# Designing a nanobody against TusB

Our target is the bacterial sulfurtransferase complex subunit TusB.

Target sequence: MAMLHIVNKSPFERVAFESCLNHASAGDSILMIEDAAVGAVKNTRFSESIEAALKDKSVYVLSGDLAARGLSEDRIITGVTAVDYAGFVDLTVDNDTTQSWL

Starting nanobody, numbered sequentially along the chain: QVQLQESGGGLVQAGGSLRLSCAKSGRTFSSLWMGWFRQAPGKEREFVAAILLIGDARNYADSVKGRFTILRDKGMNTAYLQMNSLEPEDTAVYYCAALARLGRGGILKLFWGQGTQVTVSS

The predicted pose of the binder on its target:
Amino acid sequence: MAMLHIVNKSPFERVAFESCLNHASAGDSILMIEDAAVGAVKNTRFSESIEAALKDKSVYVLSGDLAARGLSEDRIITGVTAVDYAGFVDLTVDNDTTQSWL
Amino acid sequence: QVQLQESGGGLVQAGGSLRLSCAKSGRTFSSLWMGWFRQAPGKEREFVAAILLIGDARNYADSVKGRFTILRDKGMNTAYLQMNSLEPEDTAVYYCAALARLGRGGILKLFWGQGTQVTVSS
């Protein structure tokens, strides 16, 4: 059964996000909320980790947290999907289990 | 097991107001969010409003912005939905939902209430 992983800390400040990526399995979903949204930005030292995850996982970012940080969707890594709160809740409904990395 | 119980539904005339309550019971630890969904006859369940219990972030469906307000108590065991300027299109069963921690290790599960009927007459 696929798992949803939720991270809320910036990968540039905390190791929880990298731990999430190392524990996630093929077919899992990863959702970036709050400060973790900065991990979705193109051309950072973290971008390759997200691009690797996208090969076998689904990666999402909460659009409201991008907007709150002044980040437009055209700055986001190709393949990462921006979702609103309805999409966030749909992700938690579509997966039987959610792992928080908060 | 966490249980959610809605109250406050009923029949109201268009333009009227209702306040729904959702009480979380059982062993409760911090939740990531609490929120409200609704389902009208013959339609899919749709998002109405949610509050992230850390940071007090609030989000609303476009169809209810400016009319509905989501609130919570300080104990984080109750969420409220204040519904003003009700329209017949708001008629639905309203469900409370919470993403709540089951125990150690960071696992969260989604819990749903039984639903409460809101009927807005013209």

Every structure and every verdict on binding here comes from computation, with no experiment behind it.

## Round 1: A50L and L99S

We begin with two changes to the nanobody, A50L in CDR2 and L99S in CDR3, and the design ranks worse. Originally, A50 just grazes the target's Y85, while L99 rests against its T92. The variant has no reliable pose. Leucine may crowd position 50, or serine may give up useful packing, but we cannot separate the two. The starting design remains the incumbent, our best so far.

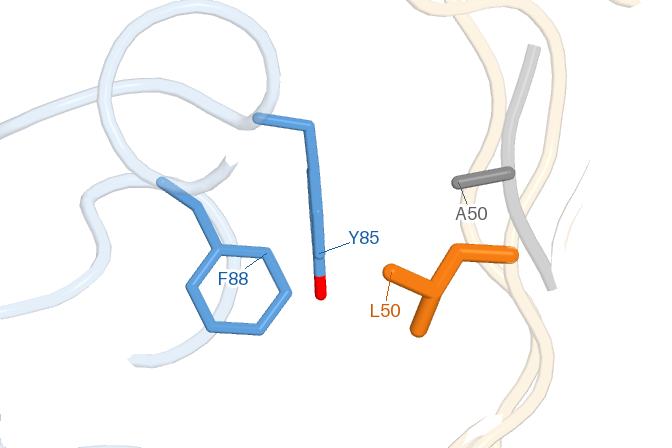
A50L near target Y85 and F88, with the old side chain in gray, the new one in orange and target residues in blue. Throughout, dashed lines are the polar contacts of just the one model drawn; the text follows the consensus of the predictions, so the two can differ.

## Round 2: I107A

Next comes I107A in CDR3, and predicted binding is far weaker. The isoleucine lies against T97 on a target strand, and its neighbours G106 and L108 form backbone hydrogen bonds with that strand. With alanine, no convincing complex emerges. The larger, branched side chain probably helps support this pairing, so we keep it.

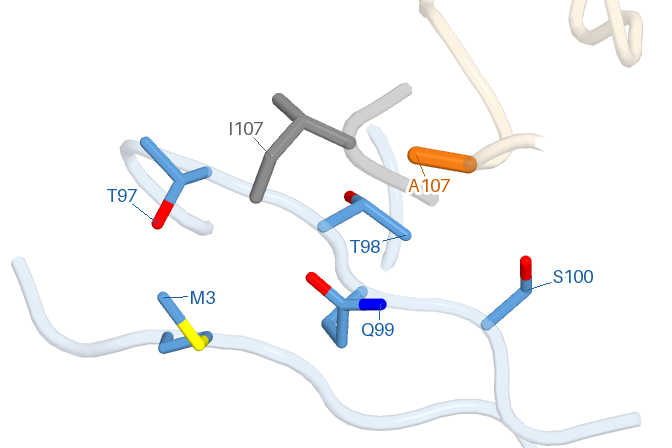
I107A beside target M3 and the stretch from T97 to S100.

## Round 3: G55H

With G55H in CDR2, the modelled interaction gets stronger. Glycine makes no lasting contact, whereas histidine reaches the target's D65 and forms a hydrogen bond. Its ring can donate a hydrogen to a carboxylate, which plausibly explains the gain. The binder's N59 also settles against target A86, and its K109 against T97. This becomes the incumbent.

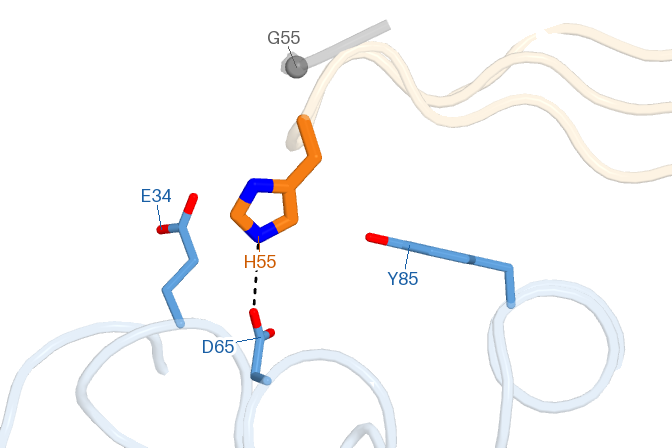
G55H with target E34, D65 and Y85, the old binder overlaid on the new pose.

## Round 4: L99F

Now we try L99F in CDR3, and the design ranks far worse. Leucine packs against the target's T92, but the phenylalanine variant cannot be placed with confidence. A rigid ring may be hard to accommodate in these surroundings, though without a pose that is only a guess. Leucine stays.

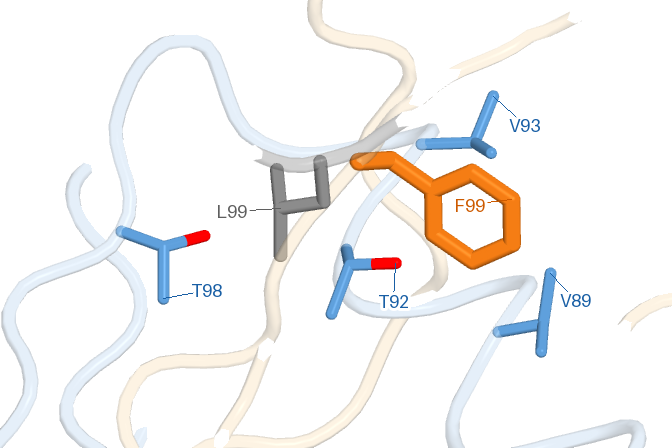
L99F near target V89, T92, V93 and T98, the variant overlaid on the earlier design's pose.

## Round 5: A50M

A50M in CDR2 leaves predicted binding weaker. In the incumbent, alanine only brushes the target's V89, and methionine packs properly against it. The binder's H55 also gains a hydrogen bond to target E34, while its N59 loses contact with A86. Perhaps the longer side chain unsettles its neighbours, but the contacts give no clear explanation. We retain alanine.

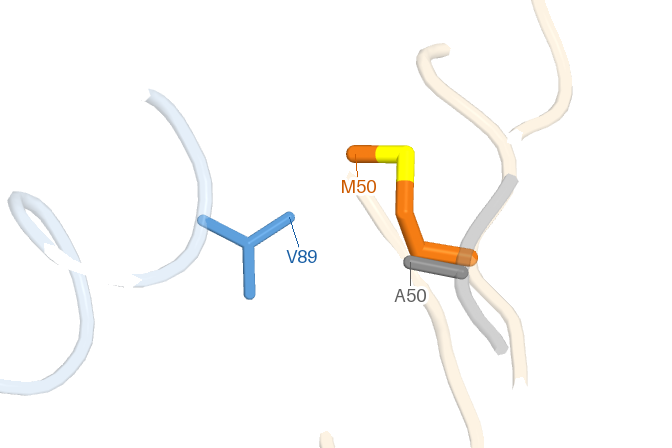
A50M next to target V89.

## Round 6: L99Y

When we make L99Y, the modelled interaction gets weaker. Tyrosine keeps leucine's contact with target T92 and adds packing and a hydrogen bond to T98. The binder's L110 also gains packing and a backbone hydrogen bond with target D96. However, I107 and K109 both come away from the target's T97. That rearrangement of CDR3 may cost more than it brings, and the incumbent stands.

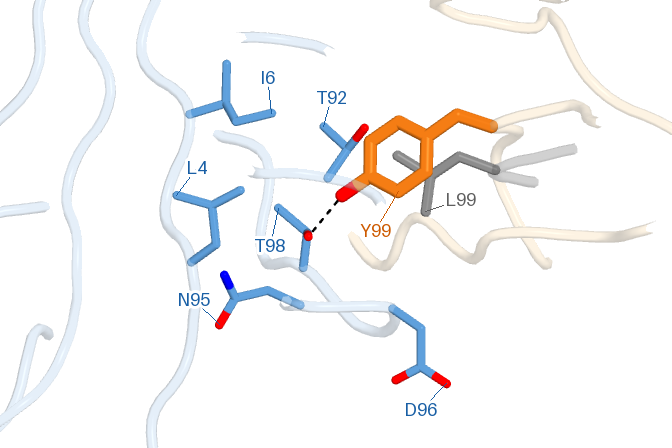
L99Y among target residues including I6, T92, D96 and T98.

## Round 7: L99F and I107T

Here L99F is paired with I107T, and predicted binding is far weaker. In the incumbent, L99 touches target T92 and I107 lies across T97 and Q99. The variant yields no trustworthy pose. Threonine keeps isoleucine's branching but is smaller and more polar. Since L99F alone already loses the pose in this background, we learn little about threonine itself, and neither change is kept.

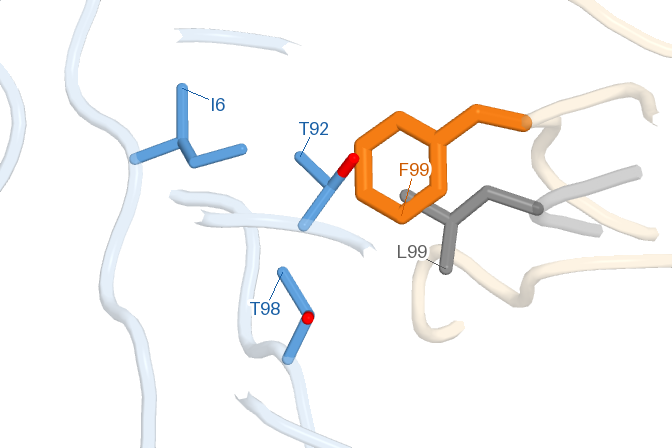
L99F from this pair, with target I6, T92 and T98.

## Round 8: R101G and L110V

Two CDR3 changes, R101G and L110V, together make the modelled interaction stronger. Arginine scarcely reaches the target's S100, and glycine has no steady contact. Leucine at 110 packs against target V93, while valine meets both T92 and V93. Elsewhere, the binder's L32 gains target L102, and I107 loses T97.

The compact valine may sit better against the helix, or glycine may let the loop relax. We cannot assign the credit, and both go into the new incumbent.

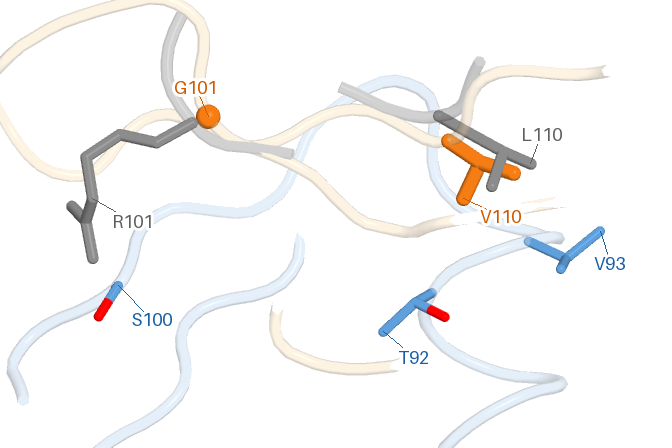
L110V and R101G with target T92, V93 and S100.

## Round 9: G103P

G103P in CDR3 leaves predicted binding essentially unchanged. Neither residue makes a sustained contact with the target. Proline restricts the backbone much more than glycine, so this part of the loop appears to tolerate stiffening without benefiting from it. We stay with glycine.

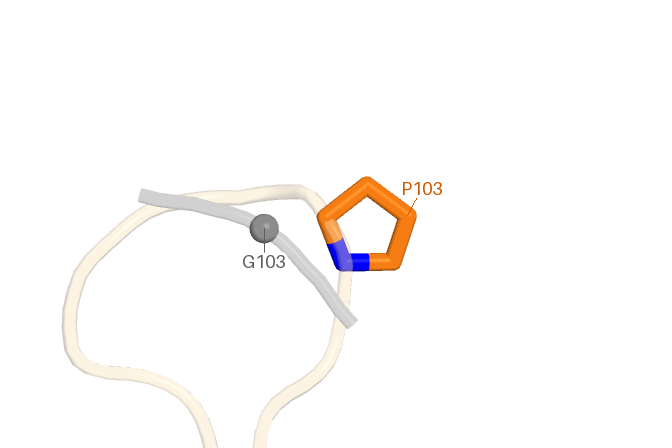
G103P, with no target residue close enough to draw.

## Round 10: V110Y

Changing the binder's valine with V110Y gives a design that ranks far worse. Valine nestles against T92 and V93 on the target helix, and with tyrosine there is no dependable pose. Both leucine and valine fit here, which suggests room for an aliphatic side chain but not for a long aromatic one. Valine remains.

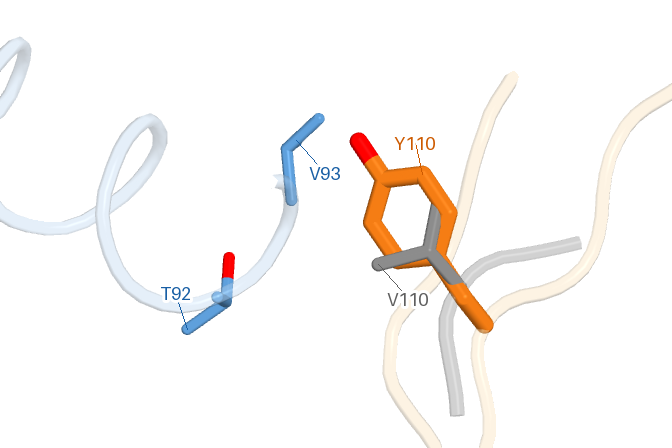
V110Y beside target T92 and V93.

## Round 11: W33Y

We move to CDR1 for W33Y, and predicted binding is weaker. Tryptophan covers the target's V89 and V93 and hydrogen-bonds to T92. Tyrosine keeps a hydrogen bond to T92 and packs on it and V89, but no longer reaches V93. The binder's I54, I107 and L108 pick up contacts with target L102, T97 and S100, respectively, without making up the difference. The broader tryptophan ring probably covers this hydrophobic patch better, and it stays.

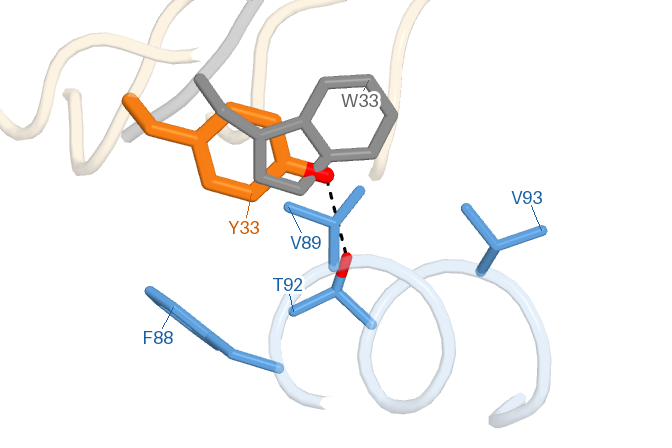
W33Y against target F88, V89, T92 and V93.

## Round 12: L52W and L108V

With L52W in CDR2 and L108V in CDR3, the modelled interaction gets much weaker. Yet tryptophan, like leucine, packs against target Y85 and F88, and valine preserves both the packing and the backbone hydrogen bond with T98. The visible loss is the binder's K109 leaving target T97. These contacts hardly explain so large a drop, and either change could be responsible. Both leucines remain.

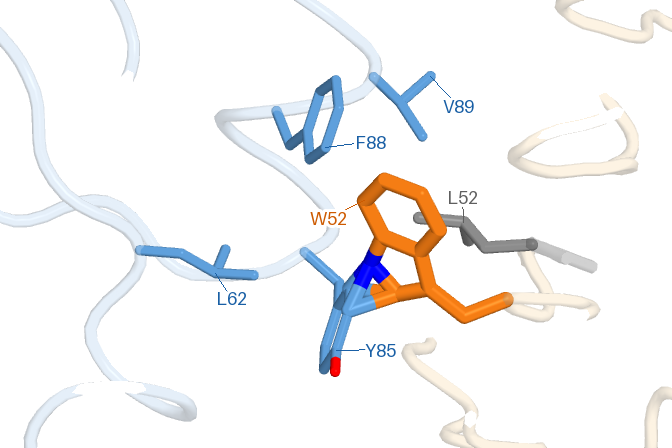
L52W from this pair, with target L62, Y85, F88 and V89.

## Round 13: L99F

We return to L99F, and this time the design ranks about the same as the incumbent. Phenylalanine keeps leucine's contact with target T92 and extends to I6 and T98. Compare round 4, where the same change loses the pose. The binder now carries G101 and V110, which may give the ring room or the loop more freedom. So tolerance depends on the background, but with no gain we keep leucine.

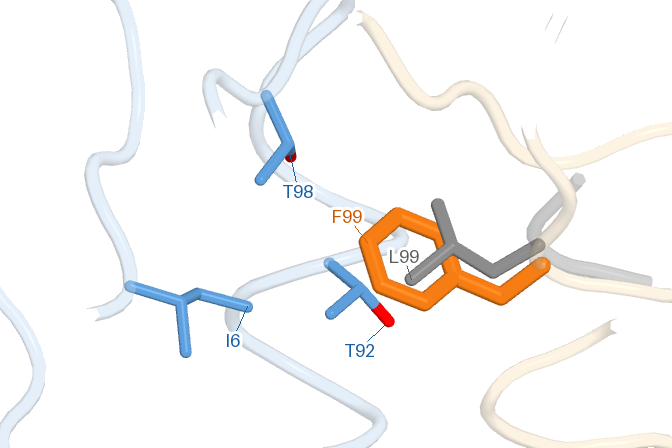
L99F with target I6, T92 and T98.

## Round 14: L32Y and G106L

Combining L32Y in CDR1 with G106L in CDR3 makes predicted binding much weaker. Tyrosine retains leucine's contact with target L102 and adds F88. Position 106 keeps its backbone hydrogen bond with target S100, but neighbouring G105 loses its bond to Q99. Replacing a flexible glycine may strain the loop, although the tyrosine could also be at fault. Neither change goes forward.

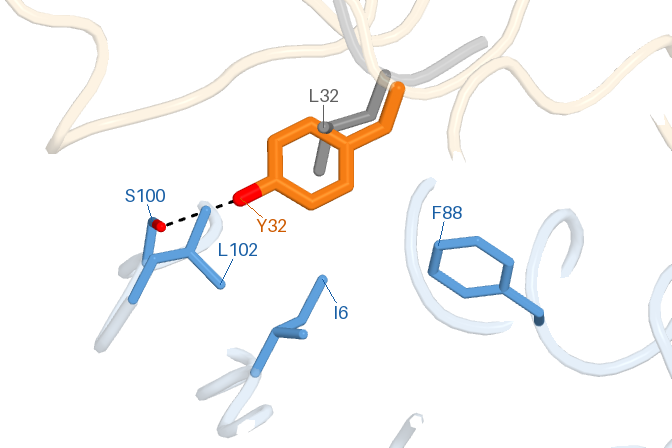
L32Y from this pair, with target I6, F88, S100 and L102.

## Round 15: N59S

After N59S in CDR2, the design ranks better. Asparagine packs against the target's Y85. Serine does too, and adds a hydrogen bond to the backbone of A86. Its shorter side chain seems to place a hydroxyl at the right distance from this helix. We have a new incumbent.

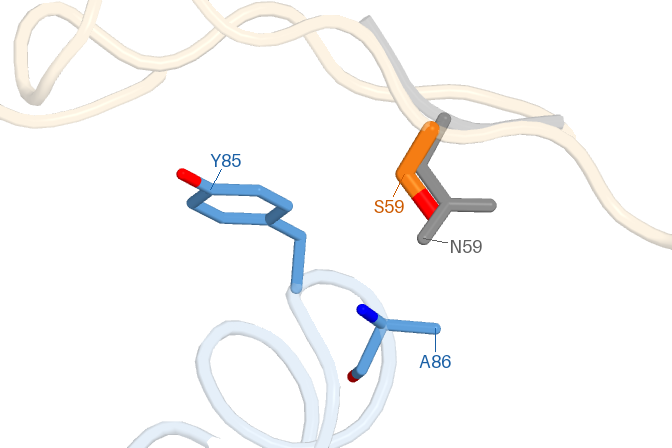
N59S beside target Y85 and A86.

## Round 16: H55G

Restoring glycine with H55G makes the modelled interaction weaker. Histidine packs against target E34 and Y85 and hydrogen-bonds to D65, and glycine does none of this. The binder's S59 also loses its hold on Y85 and A86, although G106 gains a backbone hydrogen bond to target Q99. Together with round 3, this suggests that histidine anchors CDR2, so it stays.

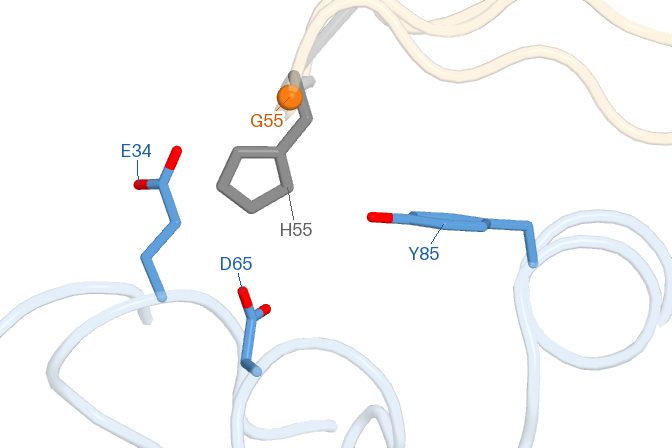
H55G with target E34, D65 and Y85.

## Round 17: S59G

For S59G, predicted binding is weaker. Without serine's side chain, the hydrogen bond to the target's A86 backbone disappears and Y85 is only grazed. The binder's H55 gains a hydrogen bond to target E34, while its V110 loses T92. Serine beats both the larger asparagine and the smaller glycine, which points to the value of a well-placed hydroxyl. We keep it.

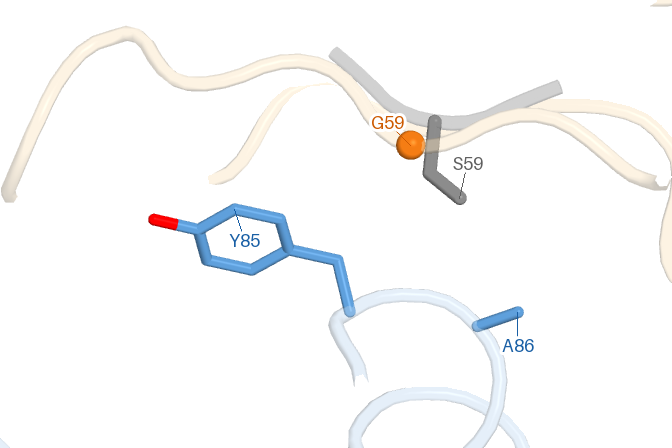
S59G near target Y85 and A86.

## What the predictions favor

The best design overall is the incumbent from round 15, carrying G55H, N59S, R101G and L110V. It ranks far better than the start, and its interface is predicted with confidence.

Final sequence: QVQLQESGGGLVQAGGSLRLSCAKSGRTFSSLWMGWFRQAPGKEREFVAAILLIHDARSYADSVKGRFTILRDKGMNTAYLQMNSLEPEDTAVYYCAALAGLGRGGILKVFWGQGTQVTVSS

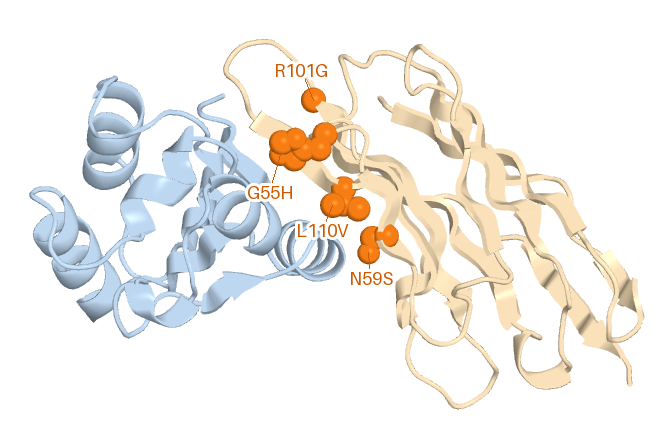
The whole final complex, with the target in pale blue, the binder in pale orange and side chains that differ from the start as orange spheres.

So what does TusB want? On its helix from Y85 to V93, the predictions favor hydrophobic cover. The binder supplies this through W33, L32, L52, L99 and V110, along with framework residues F37, F47 and W112. Tryptophan is preferred to tyrosine at 33, and a compact aliphatic residue suits 110.

Beside that patch, the predictions favor specific hydrogen bonds from CDR2: histidine at 55 for target D65, and serine at 59 for the backbone of A86. Along the target strand from T97 to S100, they favor backbone hydrogen bonds from the binder's G105, G106 and L108, with isoleucine at 107 as support.

They argue against trimming 107 to alanine, stripping 55 or 59 to glycine, and placing methionine at 50 or tyrosine at 110. The pairs L52W with L108V and L32Y with G106L are also best avoided. An aromatic ring at 99 is at best neutral, a reminder that touching more of this target need not mean stronger predicted binding.